A nanobody against a Chloroflexota polymerase beta nucleotidyltransferase domain-containing protein

The target was a polymerase beta nucleotidyltransferase domain-containing protein from Chloroflexota, possibly one domain of it: MALDITPEQMAVYQATARRRRQQKAQALAARHQRAWQVAREGAQLLKERFGARRVVVFGSALFPEKFYVRSDVDLAVWGVPERLYYRAVSRLLSLDPGISVDLVEAELAPPELLATIEREGVVL

The starting nanobody, numbered sequentially like the target, was: EVKLVESGGGLVQPGGSLRLSCAASGSISRFNTIGWYRQTPGKQRDLVADIFSDGDIDYGDSVKGRFTISRDNTKNTVYLQMNSLKPEDTAVYYCYGFESERDEYWGQGTQVTVSS

This is the structural model for those sequences.
């Protein structure tokens, strides 16, 4: 019976579970660190190639406990012409295939979103 | 106050070559990107090629491998070498420059016609 799991077998199950949880936590932390690298590389690309005046990272990347396997990097940008926007997005998405980037043109952002970006974001 | 002036357009047979020049009245090293767009009647201006300030180059998909963009900062001139021209390349070609903070500059355009 249940009965059928010895203390030694239980210890193996618990050790296996602990190892898997630790591996998952390490993978999420590594992804979060890579997301910040993508944000900084993206800001540099936006400023140097697309003439951005200002770039701000916001959203879940700011909070490790809210950054999951499918979380995007959120960037707000000022000073990129509309005709260059989609080329900028294309270049940002090419930085890391495992990290999607959401690019907000701050000049066009809804007022409530802009307020959140200004309040919570980190200037890069 | 930078002015962009295109030259080198004209009539050419399919498979031929043409070289466009864009002379700037000021320093082109100030542009974050400078290059060429083209427009056919009734359509938007499409990217042909441009050069970023760090020297990286972007080409439109339909011209990649056939067109080459280059610049000469001492002459403040950007060139477009167009090889293996096709009837679909017929358009008005515009020189375009972007300086930071959304300052965009356009030339007046030069007609390129590829026809038998």
């Amino acid at each position: 019976m249940a009965l059928d799991i010895t203390p030694e077998q239980m210890a193996v199950y618990q050790a296996t579970a602990r190892r898997r949880r630790q591996q998952k936590a390490q993978a999420l932390a590594a992804r979060h660190q890579r997301a910040w690298q993508v944000a900084r590389e993206g800001a540099q690309l936006l400023k140097e190639r697309f003439g951005a005046r200002r770039v701000v990272v916001f959203g879940s990347a700011l909070f490790p406990e809210k950054f999951y396997v499918r979380s995007d990097v959120d960037l707000a940008v000022w000073g990129v012409p509309e005709r260059l926007y989609y080329r900028a997005v294309s270049r940002l998405l090419s930085l890391d295939p495992g990290i999607s980037v959401d690019l907000v043109e701050a000049e066009l952002a809804p007022p409530e979103l802009l307020a959140t970006i200004e309040r919570e974001g980190v200037v890069l | 106050e930078v002015k962009l002036v295109e030259s080198g357009g004209g009539l050419v047979q399919p498979g031929g070559s043409l070289r466009l020049s864009c002379a700037a009245s000021g320093s082109i090293s100030r542009f974050n990107t400078i290059g060429w767009y083209r427009q056919t009647p009734g359509k938007q201006r499409d990217l042909v090629a441009d050069i970023f300030s760090d020297g990286d180059i972007d080409y439109g998909d339909s011209v990649k491998g056939r067109f080459t963009i280059s610049r000469d900062n001492t002459k403040n001139t950007v060139y477009l070498q167009m090889n293996s021209l096709k009837p679909e390349d017929t358009a008005v070609y515009y020189c375009y420059g972007f300086e930071s903070e959304r300052d965009e500059y356009w030339g007046q355009g030069t007609q390129v016609t590829v026809s038998s």

All structures and binding effects described here were computed, not measured.

The first step made the replacements S53A+D54S+R102M in the nanobody's CDR2 and CDR3 loops. The starting design had no reliable placement on the target, so the old residues had no known partners. In the prediction, the set appeared to have little effect on binding. The pose stayed uncertain, and the starting design remained the running best.

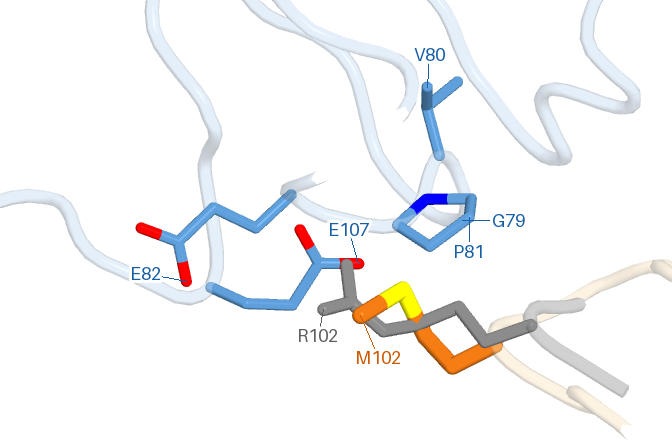
R102M near target Gly79, Pro81 and Glu107, with the old side chain gray, the new one orange and target residues blue. These views use one predicted model apiece and draw its polar contacts as dashes; a bond that most other predictions lack is treated as absent in the text.

Next came N32L+E101G+E104D, at CDR1 and CDR3 positions with no established contacts. Swapping these in was predicted to leave a weaker binder. No dependable pose emerged to show which replacement was responsible.

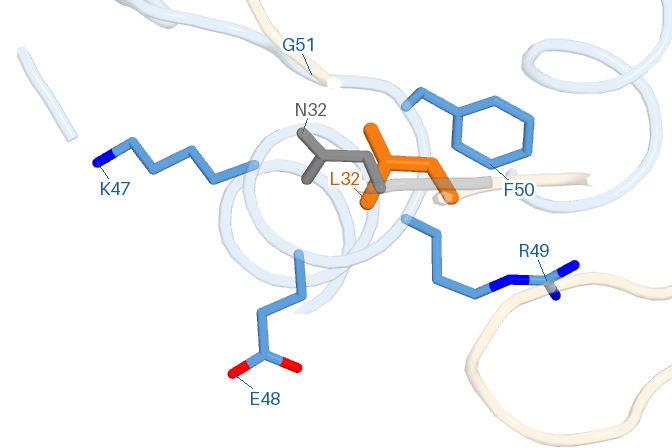
N32L near target Glu48, Arg49 and Phe50.

D50E+F52V lengthened an acid and removed an aromatic ring in CDR2, both without assigned partners. The computed outcome against the running best was a loss. The binder was still unplaced, leaving the cause open.

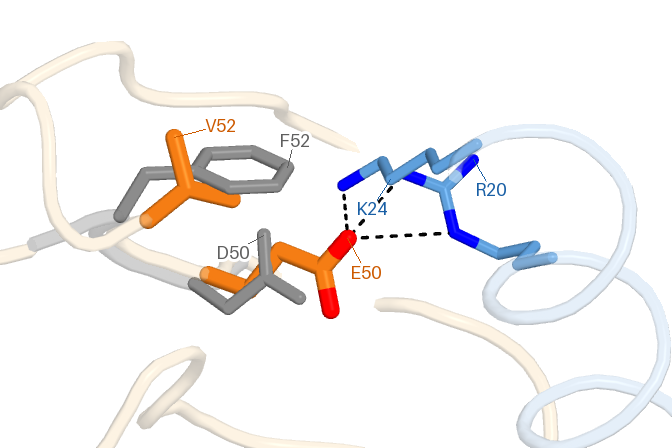
D50E+F52V with target Arg20 and Lys24, the old binder laid onto the new pose.

D54Q+F98I+E104D changed CDR2 and CDR3 residues whose contacts were likewise unknown. Together they appeared to impair modelled binding. There was no trustworthy interface to explain why.

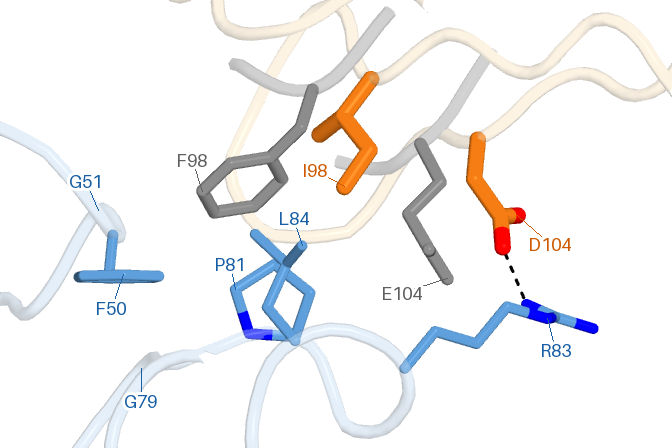
F98I+E104D near target Phe50, Pro81, Arg83 and Leu84.

D56L exchanged a CDR2 acid, with no known partner, for a hydrophobic side chain. The variant was expected to bind about as well as the running best. Its position remained unresolved, and the replacement was set aside.

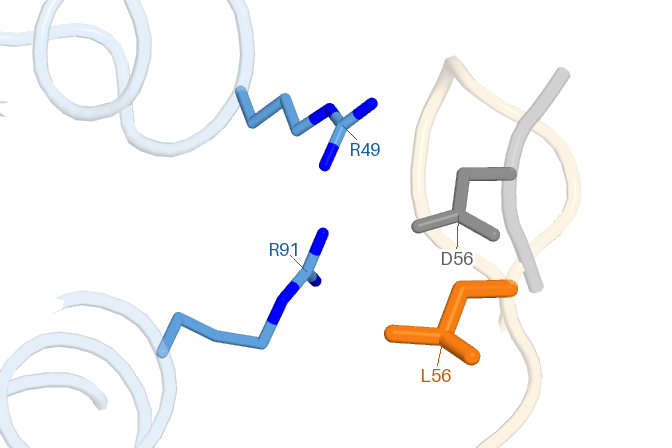
D56L near target Arg49 and Arg91.

F52P put proline in place of the CDR2 phenylalanine, whose contacts were undefined. The predicted result was a loss. Proline removes the aromatic surface and constrains the backbone, but without a credible pose either explanation was conjecture.

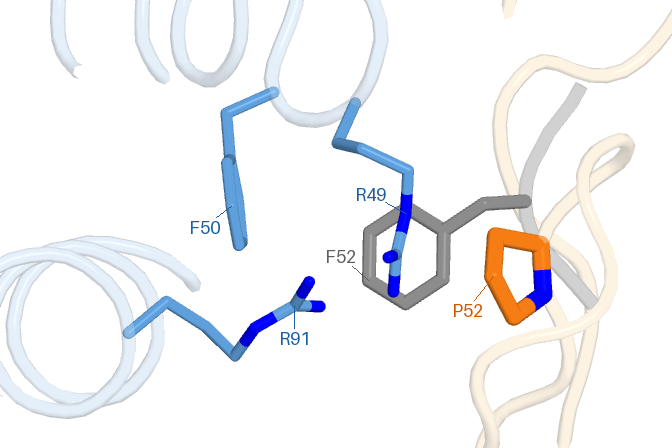
F52P near target Arg49, Phe50 and Arg91.

N32D+S100W added a charge to CDR1 and bulk to CDR3, where neither old residue had an identifiable partner. The pair appeared to weaken predicted binding. Again the model offered no firm contacts to account for it.

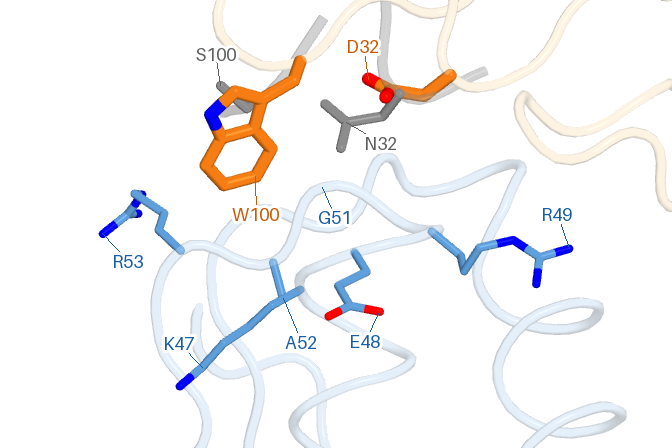
N32D+S100W near target Glu48, Arg49, Gly51 and Arg53.

D56E extended the unplaced CDR2 acid by one carbon. Swapping it in was predicted to leave a roughly equal binder. Glu56 formed salt bridges with target Arg49 and Arg91, a natural pairing of charges, but these brought no clear advantage and Asp56 stayed.

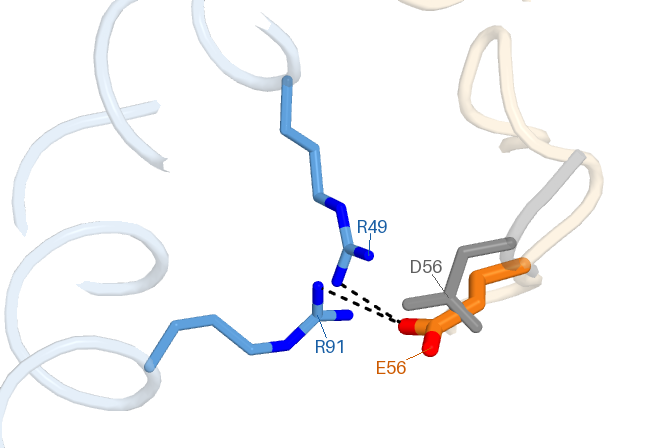
D56E near target Arg49 and Arg91.

I57F enlarged the neighboring CDR2 residue, which also lacked defined contacts. The computed outcome was a wash. Phe57 only grazed target Arg91, probably too little to matter, and was not kept.

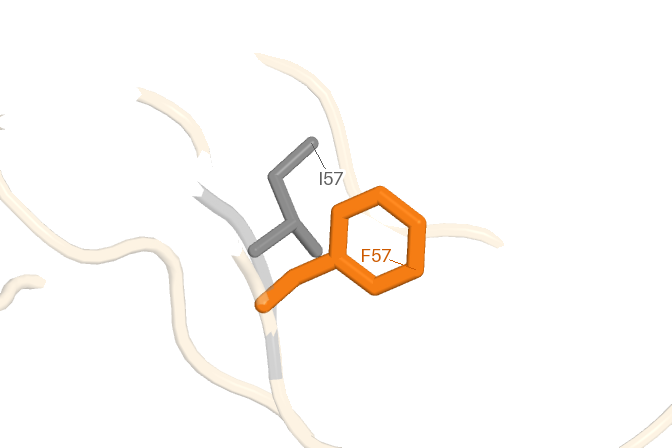
I57F, with no target residue close enough to be drawn.

F52W gave CDR2 a larger ring in place of the phenylalanine, still without known partners. It appeared to improve predicted binding and became the running best. The binder now had a defined pose, with Trp52 against target Phe50, Leu84 and Arg87. A broad indole can cover both hydrophobic side chains and the flat end of an arginine. A need for aromatic surface here would also fit the earlier losses with proline and, alongside D50E, valine.

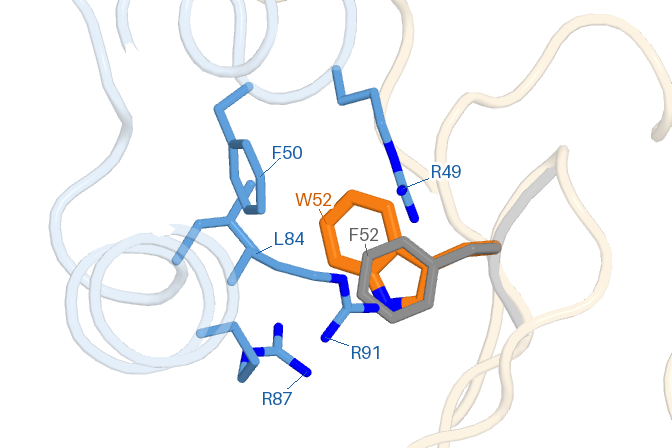
F52W among target Phe50, Leu84 and Arg87, the old binder laid onto the new pose.

F98Y+E101N followed in CDR3. Phe98 lay against target Phe50, Gly51, Pro81 and Leu84, while Glu101 made no lasting contact. Swapping in the pair was predicted to leave a much stronger binder, and both were carried forward. Tyr98 kept the packing and added hydrogen bonds to the backbone of target Phe50, Gly51 and Gly79. Asn101 paired its backbone with that of target Gly51, and both packed against and hydrogen-bonded to target Arg53.

Elsewhere, binder Trp52 reached target Arg49, binder Ser100 met target Gly51, and binder Arg102 made a backbone hydrogen bond with target Gly79. Binder Asn32 lost its hydrogen bonds to the backbone of target Glu48 and Arg49, and binder Leu47 left target Arg87. The gain plausibly came from fastening CDR3 to the exposed backbone around the target's loop glycines, though neither replacement was tested alone.

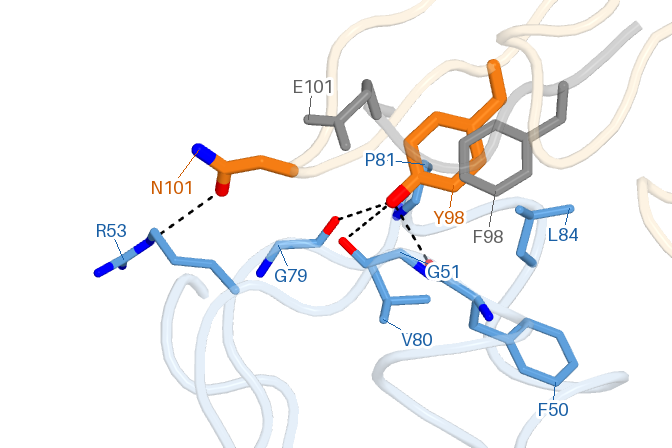
F98Y+E101N near target Phe50, Gly51, Arg53 and Gly79.

E104Q neutralized a CDR3 glutamate that rested on target Pro81 and formed a salt bridge with target Arg83. Relative to the running best, the computed outcome was a large loss. The pose became unreliable. Since glutamine has nearly the same shape as glutamate, the negative charge was probably what mattered.

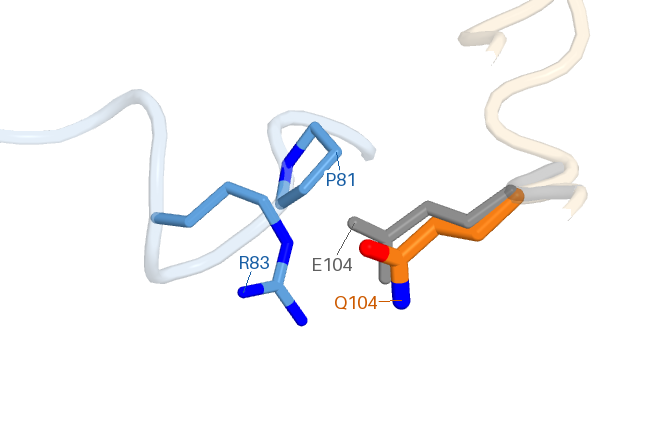
E104Q near target Pro81 and Arg83, the variant laid onto the earlier design's pose.

N32W+D50Y+E104Y introduced three aromatic residues. Binder Asn32 had only brushed target residues 48 to 51, whereas binder Asp50 and Glu104 formed salt bridges with target Arg87 and Arg83, respectively. The set appeared to impair modelled binding severely. No convincing pose survived. Removing both acids was a likely cause, consistent with E104Q, although the added bulk may have contributed.

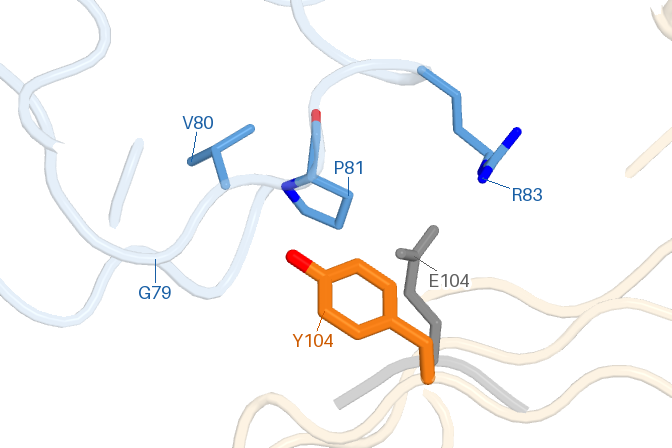
E104Y near target Pro81 and Arg83, the variant laid onto the earlier design's pose.

R30S+N32L+E99K altered CDR1 and CDR3. Binder Arg30 and Glu99 had no persistent contacts, and Asn32 lightly touched target Glu48, Arg49, Phe50 and Gly51. Swapping these in was predicted to leave a stronger binder, which became the running best. Leu32 packed against target Phe50, Ser30 and Lys99 made no stable contacts, and binder Asn101 lost its hydrogen bond to target Arg53. The added hydrophobic contact may have helped, but it was never isolated. N32L had also been part of an earlier losing set, so any benefit presumably depended on context.

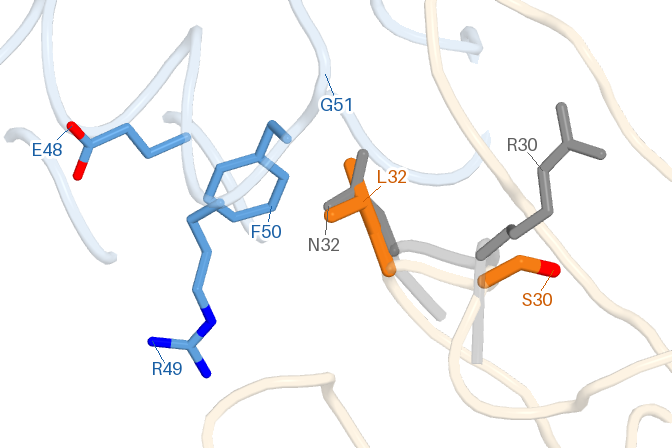
N32L+R30S near target Glu48, Arg49, Phe50 and Gly51.

D50S+N101H replaced the CDR2 acid paired with target Arg87 and the CDR3 asparagine that met target Gly51 and Arg53. The predicted outcome was a large loss. His101 preserved those contacts and added a hydrogen bond to the backbone of target Gly51, but Ser50 had no steady partner. Binder Tyr37 also lost its hydrogen bond to target Arg87, and binder Arg102 its packing and salt bridge with target Glu107. Disruption around target Arg87 seemed the likelier cause, though the histidine could have disturbed neighboring Arg102.

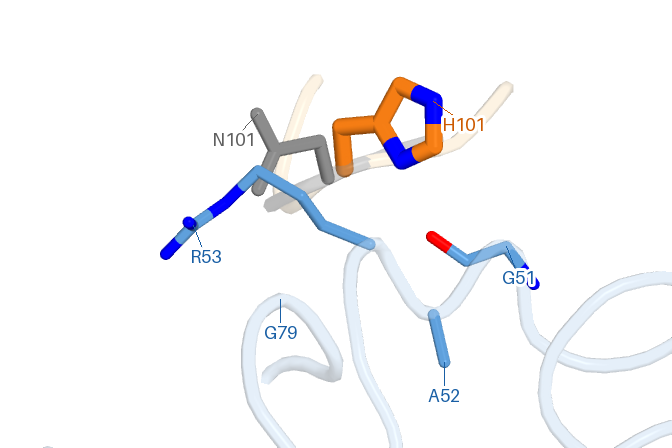
N101H near target Gly51, Arg53 and Gly79.

Y96L altered the tyrosine at the base of CDR3, which lay against target Arg83. It appeared to impair predicted binding greatly. The binder no longer had a dependable placement. Leucine lacks the flat ring that suits an arginine, and the tyrosine may also have supported the loop itself.

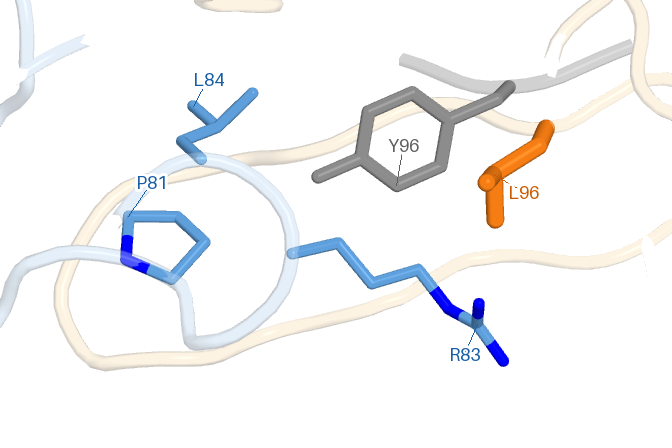
Y96L near target Pro81, Arg83 and Leu84.

The best design overall carried R30S+N32L+F52W+F98Y+E99K+E101N and was predicted to bind far better than the start, with moderate confidence in its interface. Its sequence was: EVKLVESGGGLVQPGGSLRLSCAASGSISSFLTIGWYRQTPGKQRDLVADIWSDGDIDYGDSVKGRFTISRDNTKNTVYLQMNSLKPEDTAVYYCYGYKSNRDEYWGQGTQVTVSS

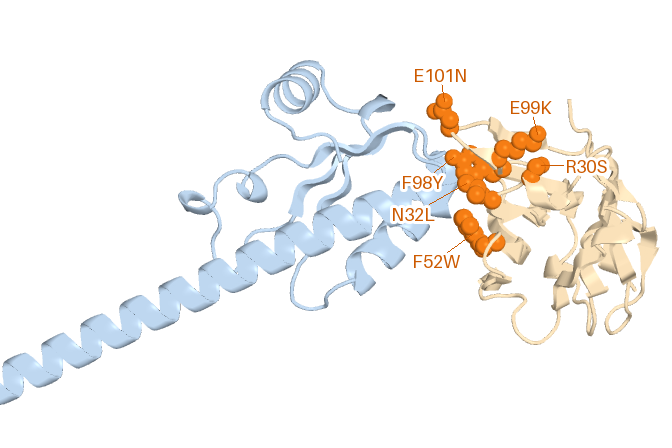
The whole final complex, with the target pale blue, the binder pale orange and side chains that differ from the start as orange spheres.

The predictions favored a binder that covered the target's hydrophobic patch with aromatic rings and met the surrounding arginines with acids. Binder Trp52 and Tyr98 covered target Phe50 and Leu84, with Leu32 also on Phe50. The Tyr98 hydroxyl and the backbones of binder Asn101 and Arg102 supplied hydrogen bonds to the target's main chain around Gly51 and Gly79, and Arg102 also paired with target Glu107.

Target Arg83 was best served by an acid at binder position 104 and an aromatic ring at 96, with framework Tyr37 and Trp106 alongside. Target Arg87 was met by binder Asp50, Asp58, Tyr37 and Leu47. Binder Asp54 paired with target Arg49, and Asp56 with target Arg49 and Arg91, although position 56 had seemed tolerant before the pose settled. The predictions argued against neutralizing binder Glu104, replacing Tyr96 with leucine or putting proline at 52. Less directly, since those replacements came with others, they also disfavored removing the acid at 50 or the ring at 98.